# Shaping a minibinder against a DUF2795 protein

An aspartate juts from a helix of the target, a DUF2795 domain-containing protein from Micrococcales, between a second aspartate and a glutamine. Nearby lie small and nonpolar side chains, with arginines at the rim. The starting 93-residue minibinder faced this site with two helices.

Target sequence: MSTVHGAGGADPEATLAADLAGLRVALAEHPFPTRQDDLIAACIGRGVPARLCCRLSRLTRTREYASMAEVCADIVRVEEEAHALDG

Starting binder: PEELEEAEAAFERFMSSLEKARKIVLEVAKEQLKEAGGRKRERRQIKRNMKRVLRKVFDLAVKKARRSGGSLGSLLSKKEEEKIFRSMVKEFD

Computed backbone of the complex, before any changes:
């Protein structure tokens, strides 16, 4: 149930949550530890929408991720940093 | 005729999946290169990283094609696989 207040059209938090859920499904059997390039390749191989691949493309190329939880947390961090810049 | 049709369909699915993957990698690369601007070292690293992504995607597609069809996998030599891969990555040079 969404609020009836005049918040903007698209809900970026709901979109982020849906994107993270999609990535968890696509990467459910992905081996860890992993890096950005392996994550992008796996998602492309599973046919996910380009938007999800672009979320992965904004992660640090050199960071090694030990778990899907670390990947999701970093995606959230990148999104929060984008909002903090405000312009 | 049925075996030929199956092999041709499997090859088309393989090539179609590779073309879709290549387009996504190009789209990702364009976004990263835009953020890098004129920084040559960073742009070179992005291109190298995207070539690596394409290699991994290509290898997965080959593995999948060999598992699912058998007939397609037995028809593609390693030389032919590498020729297809070189064609895919030429735009990142």
């Amino acid at each position: 149930m969404s609020t009836v207040h005049g918040a903007g059209g698209a809900d970026p938090e709901a979109t982020l949550a849906a994107d993270l859920a999609g990535l968890r499904v696509a990467l459910a059997e992905h081996p860890f530890p992993t890096r950005q390039d392996d994550l992008i390749a796996a998602c492309i191989g599973r046919g996910v929408p380009a938007r999800l691949c672009c979320r992965l493309s904004r992660l640090t190329r050199t960071r090694e991720y030990a778990s899907m939880a670390e990947v999701c947390a970093d995606i959230v961090r990148v999104e929060e940093e984008a909002h903090a810049l405000d312009g | 005729p049925e075996e030929l049709e199956e092999a041709e369909a499997a090859f088309e699915r393989f090539m179609s999946s590779l073309e879709k993957a290549r387009k996504i990698v190009l789209e990702v690369a364009k976004e990263q290169l835009k953020e890098a601007g004129g920084r040559k070292r960073e742009r070179r690293q992005i291109k190298r990283n995207m070539k690596r992504v394409l290699r991994k995607v290509f290898d997965l597609a080959v593995k999948k094609a060999r598992r699912s069809g058998g007939s397609l996998g037995s028809l593609l030599s390693k030389k032919e696989e590498e020729k297809i891969f070189r064609s895919m990555v030429k735009e990142f040079d």

All structures and outcomes here were computed from models of the interface, and none was measured. Each step altered the binder and was compared with the best design so far.

## Step 1: V53A

Binder V53, on helix 2, packed against target D37 and I40. With alanine there, predicted affinity was far lower. The variant had no reliable pose, probably because a lone methyl group could not fill the space valine had occupied.

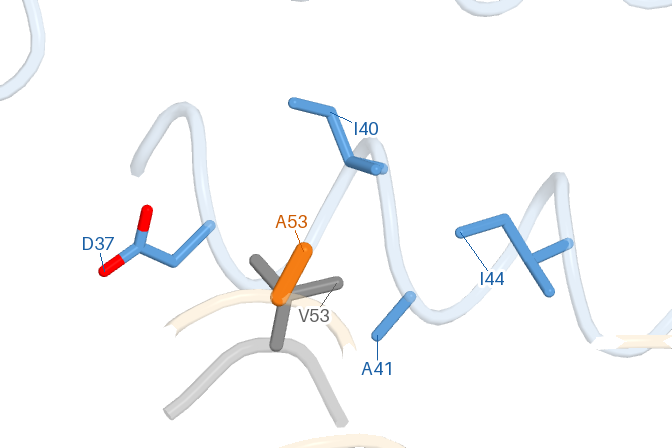
V53A beside target D37, I40, A41 and I44, with the old side chain gray, the new one orange and target residues blue. Only one of the repeated predictions is pictured each time, with dashes for its possible hydrogen bonds; the discussion ignores those that don't recur across predictions.

## Step 2: K56F

One turn along, binder K56 lay against target D37 and D38, forming a salt bridge with D38. The substitution brought a large predicted loss. No dependable pose emerged. Phenylalanine cannot pair with a carboxylate, and its rigid ring likely suited this acidic patch poorly.

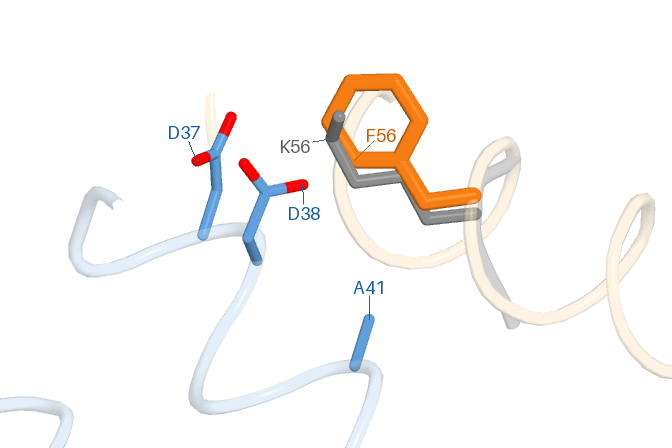
K56F laid onto the earlier design's pose, near target D37, D38 and A41.

## Step 3: V25M + K56R

Binder V25, on helix 1, only grazed target I44, while K56 held the bridge to D38. The pair ranked far worse, and its placement was uncertain. Arginine kept the positive charge, so its broader tip or the longer methionine may have fitted badly.

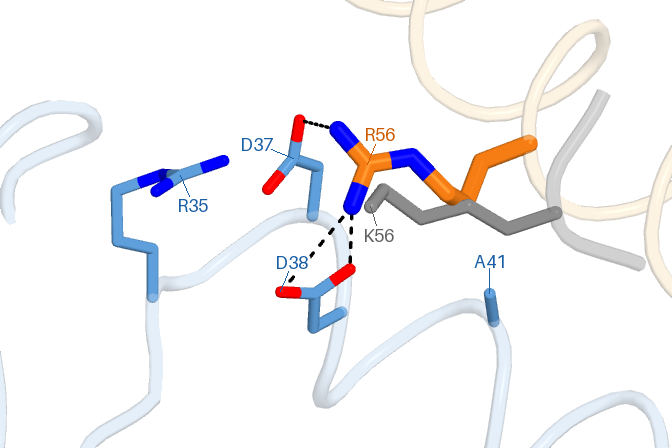
K56R near target R35, D37, D38 and A41.

## Step 4: Q32M

Binder Q32, on helix 1, rested on target S57 and hydrogen-bonded to its backbone. Predicted affinity hardly moved, and glutamine stayed. Methionine still packed on S57 without the bond, while binder I24 lost contact with target C53. The bond therefore seemed dispensable when a similarly long side chain remained.

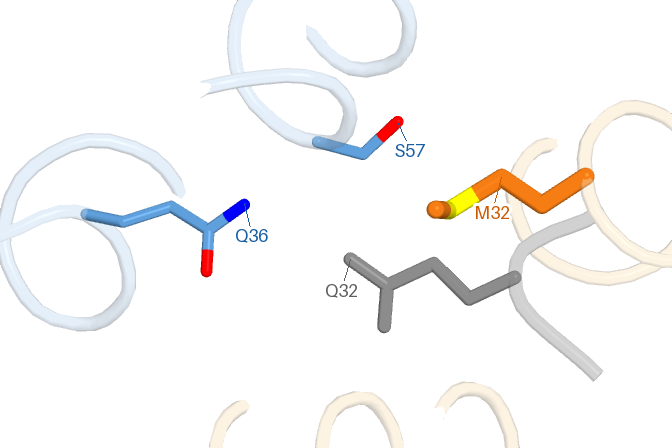
Q32M near target Q36 and S57.

## Step 5: L60W

Binder L60, on helix 2, just brushed target A41. Tryptophan ranked about the same and was not kept. Its ring packed on target G45, but the added bulk apparently offered no net benefit.

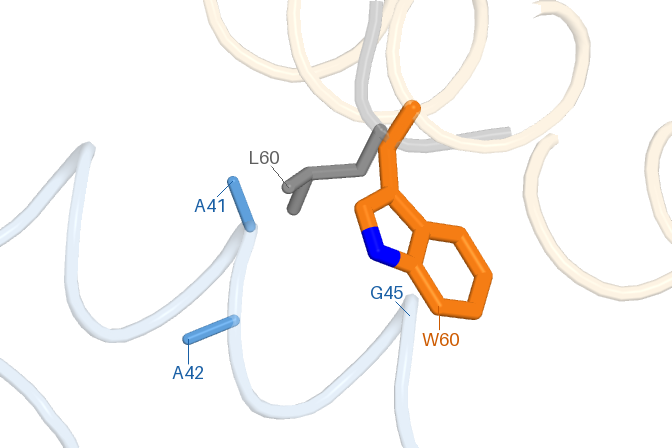
L60W near target A41, A42 and G45.

## Step 6: A21M

Binder A21, on helix 1, was scarcely in contact with target I44. The modelled interface improved, and A21M was carried forward. Methionine packed on both I44 and G45. Its long, flexible side chain probably covered nonpolar surface that alanine could not reach, including the opening left by glycine's lack of a side chain.

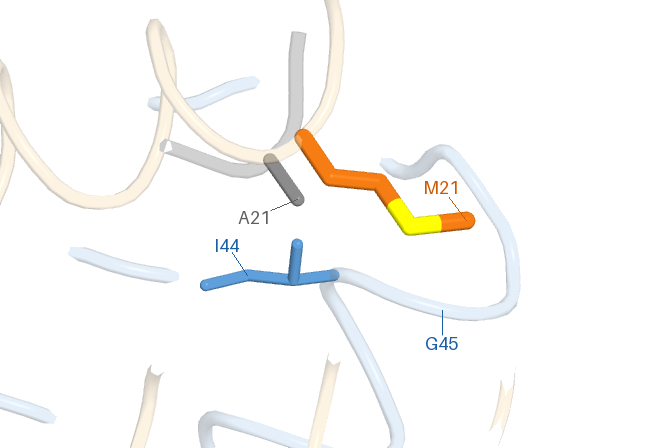
A21M near target I44 and G45.

## Step 7: V28Y + K56R

Binder V28, on helix 1, sat on target C53 and C54. K56 bridged to target D38 and now touched A41 as well as both aspartates. Together the substitutions were expected to hurt greatly. The variant could not be placed with confidence. Tyrosine may have crowded the cysteines, but K56R had also featured in the predicted loss of step 3, and neither was tested alone.

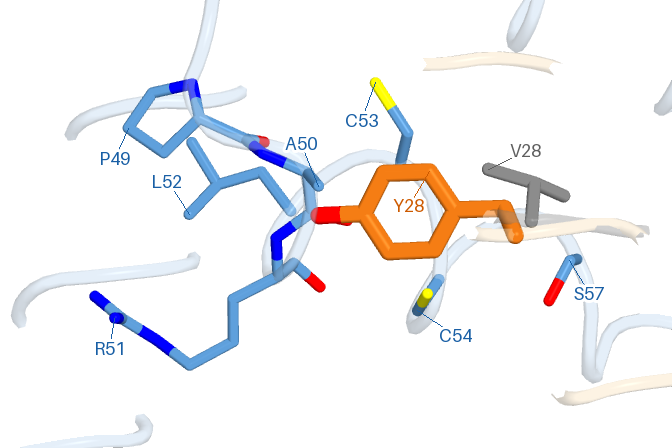
V28Y laid onto the earlier design's pose, near target A50, C53, C54 and S57.

## Step 8: E35Q

Binder E35, on helix 1, had only marginal contact with target R58. Removing its charge made no appreciable predicted difference, so glutamate remained. Glutamine was equally peripheral, suggesting that this pairing contributed little at the time.

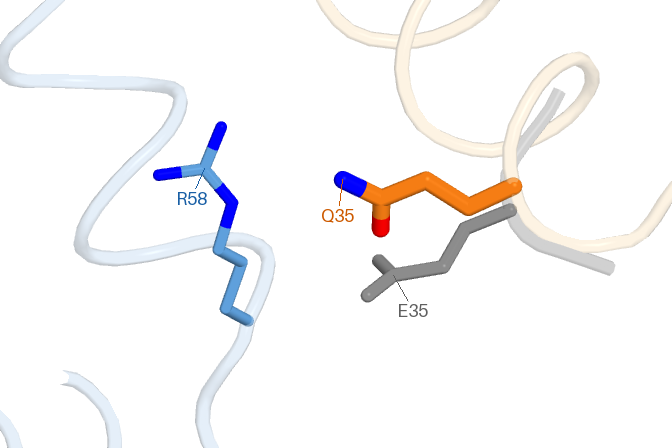
E35Q near target R58.

## Step 9: V53A

This substitution was repeated on the design carrying M21, where binder V53 touched target D37, I40 and A41. Once more the predicted loss was large, with no trustworthy pose. The extra packing on helix 1 apparently could not compensate for a gap beneath helix 2.

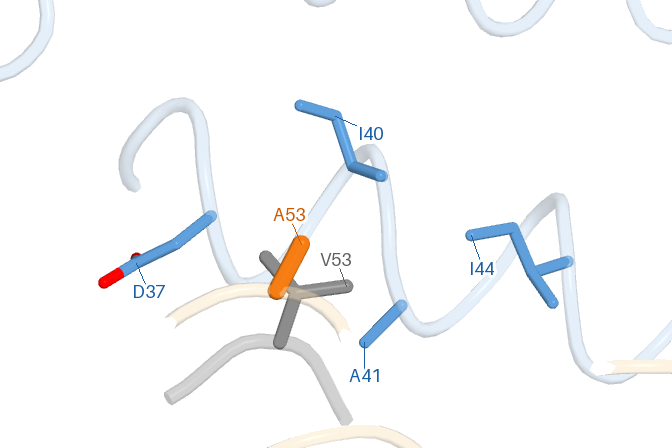
V53A near target D37, I40, A41 and I44.

## Step 10: E27D + K56W

Binder E27, on helix 1, leaned on target A50, and K56 lay across D37, D38 and A41. The modelled interface deteriorated sharply, leaving the pose unresolved. Tryptophan, like phenylalanine, could not form the bridge to D38, which was a plausible cause. The shorter aspartate may also have contributed.

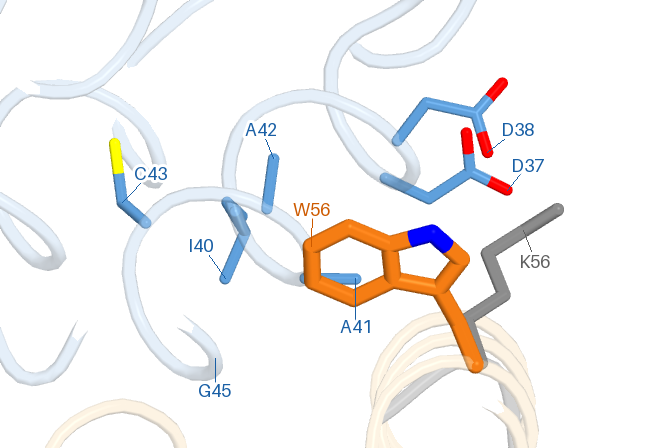
K56W laid onto the earlier design's pose, near target D37, D38, I40 and A41.

## Step 11: V57Q

Binder V57, on helix 2, packed on target A41 and I44. Glutamine ranked far worse and gave no convincing pose. A longer, polar side chain was probably hard to accommodate on a patch with no side chains able to hydrogen-bond to it.

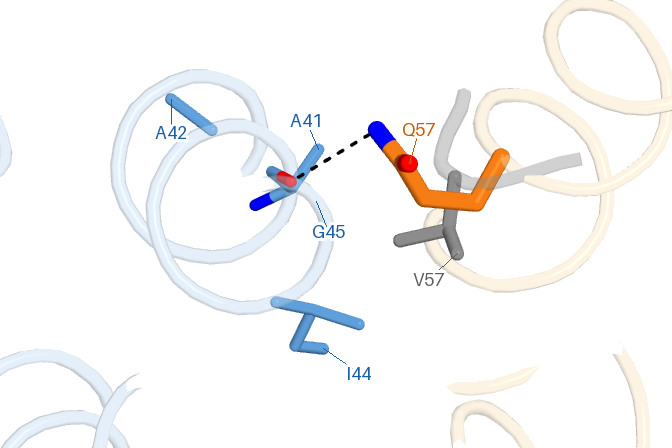
V57Q near target A41, A42, I44 and G45.

## Step 12: V28E + Q32N

Binder V28 covered target C53 and C54, while Q32 bonded to the backbone of S57. Predicted affinity fell steeply, and the binder's position became uncertain. Since step 4 had tolerated losing that bond, placing a charge against the cysteines was the likelier problem, although shortening residue 32 could not be ruled out.

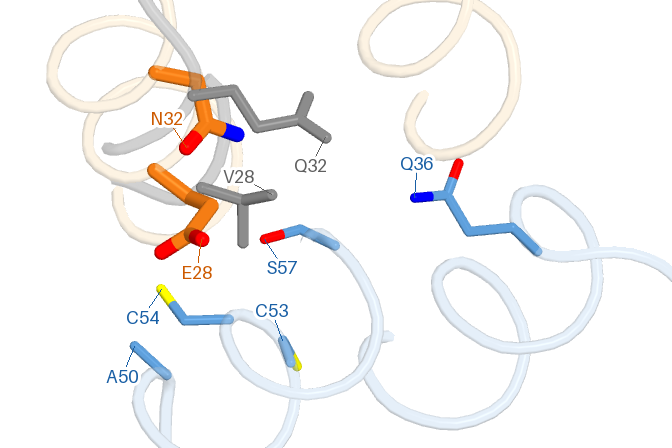
V28E + Q32N laid onto the earlier design's pose, near target Q36, A50, C53, C54 and S57.

## Step 13: L60I

Binder L60 still made only glancing contact with target A41. Its isomer produced a predicted gain and joined M21 in the best design so far. Isoleucine packed on A41, and binder K64 gained a hydrogen bond to the backbone of target G45. Branching nearer the backbone likely let this side chain sit more closely on the small alanine.

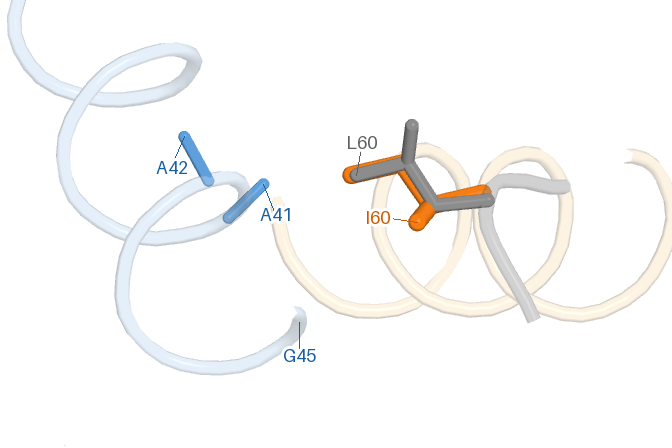
L60I near target A41, A42 and G45.

## Step 14: V57A

Binder V57 rested on target A41 and I44. Trimming it made predicted affinity much lower. Alanine touched the same residues, but binder Q32, E35 and N49 lost, respectively, packing on target S57, a salt bridge then present with R58, and a hydrogen bond to Q36. Binder R52 came close to the like-charged target R61, and a new bridge from K56 to target D37 did not compensate. Valine's volume may have set how the whole binder was seated.

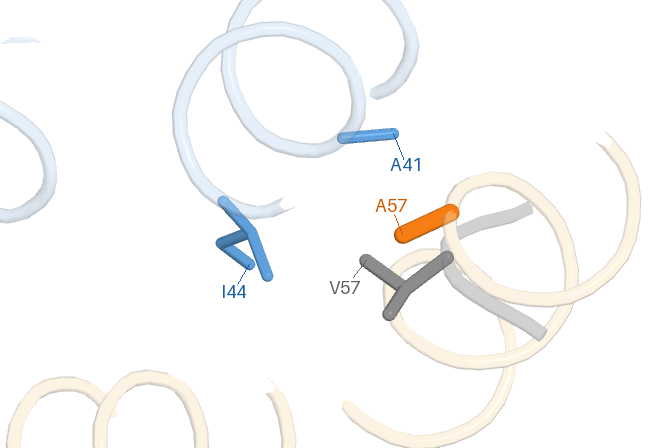
V57A near target A41 and I44.

## Step 15: V57D

The same valine, over target A41 and I44, was next exchanged for aspartate. A large predicted loss followed, without a credible pose. Aspartate is near valine in size, but burying its charge was probably costly. Taken together, the variants suggested that this position needed both nonpolar character and enough volume.

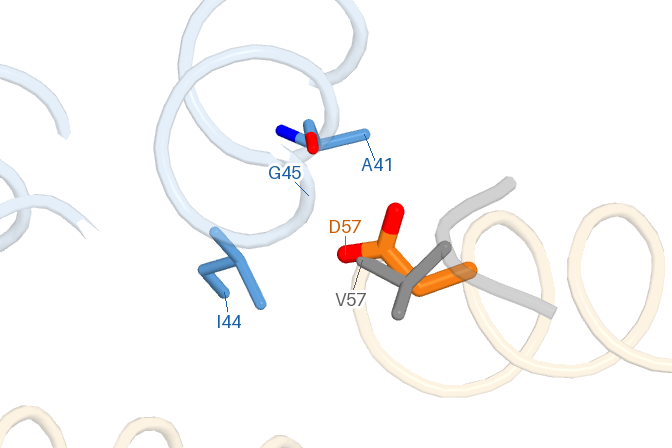
V57D near target A41, I44 and G45.

## Step 16: N49R

Binder N49, on helix 2, hydrogen-bonded to target Q36 and packed on R61. Arginine was expected to hurt badly. It still touched R61 but gave up the bond to Q36 and brought positive charges together, both plausible reasons for the drop.

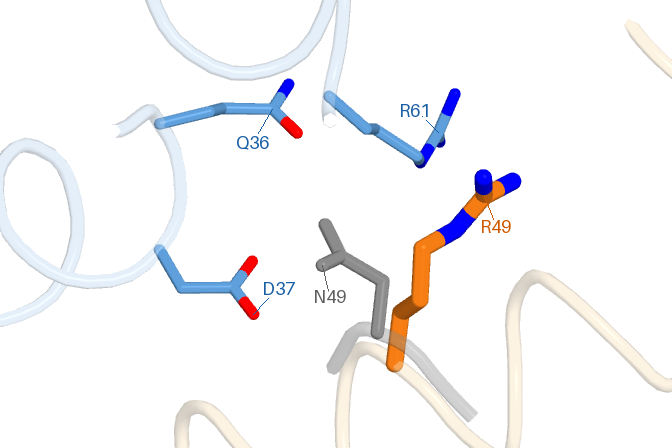
N49R near target Q36, D37 and R61.

## Step 17: I60W

Binder I60 lay against target A41. Tryptophan ranked worse, so isoleucine stayed. The ring again packed on target G45 instead of A41, and binder K64 lost its bond to the G45 backbone. This agreed with step 5: tryptophan had merely matched leucine, which isoleucine had since surpassed.

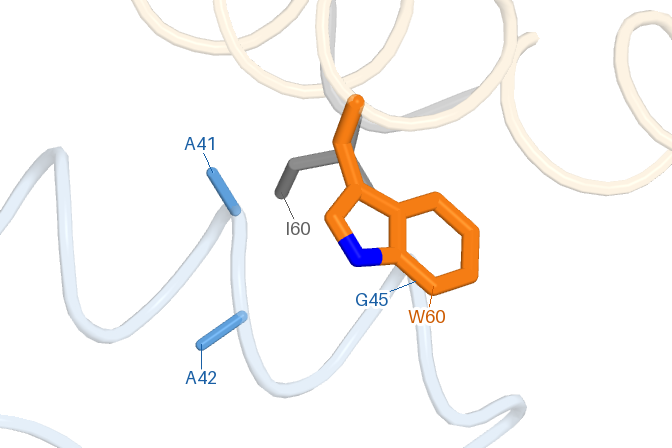
I60W near target A41, A42 and G45.

## Step 18: E31F + N49Q

Binder E31, on helix 1, touched target C54, while N49 bonded to Q36 and lay against R61. Predicted affinity was higher, and both substitutions were kept. Phenylalanine packed on C54 and R58, where an aromatic face could suit both sulfur and arginine. Glutamine retained the bond to Q36 and added one to R61, probably through its longer reach. Neither was tested alone, so the credit could not be divided.

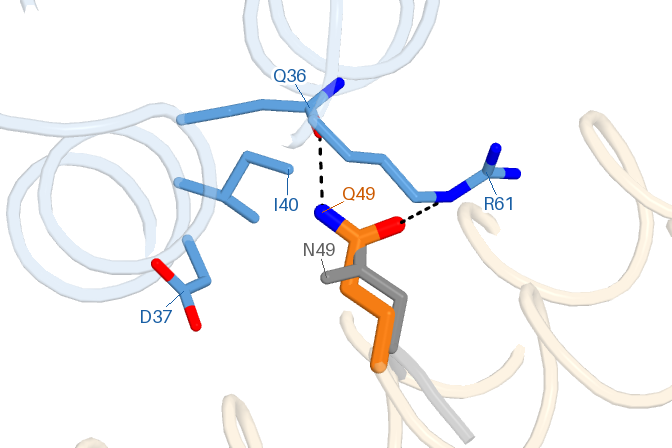
N49Q near target Q36, D37, I40 and R61.

## What the target wants from a binder

The best design overall carried A21M + E31F + N49Q + L60I. It ranked far better than the start, and its interface was predicted with confidence.

Final binder: PEELEEAEAAFERFMSSLEKMRKIVLEVAKFQLKEAGGRKRERRQIKRQMKRVLRKVFDIAVKKARRSGGSLGSLLSKKEEEKIFRSMVKEFD

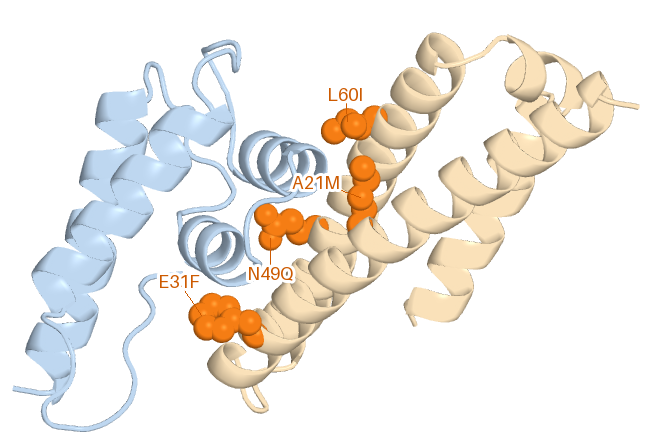
The final complex, with the target pale blue, the binder pale orange and side chains that differ from the start as orange spheres.

The predictions favor a closely fitted nonpolar core on target I40, A41, I44 and G45. Binder positions 53 and 57 carry it with valines, supported by isoleucine at 60 and a long methionine at 21. On helix 1, the favored design keeps V28 on target C53 and lays an aromatic ring at 31 across C54 and R58, though both positions were changed only alongside others.

Around this core, the predictions favor lysine at binder 56 for target D38, with R52, never varied, pairing with D37. A neutral amide at 49 suits target Q36 and R61. Positions 32 and 35 appear more forgiving, although E35 bridges to target R58 in the final model.

The models argue against shrinking either core valine, putting a polar or charged group at 57, placing an aromatic ring at 56, or setting a positive charge at 49 beside target R61. At 60, they favor a close fit over added bulk.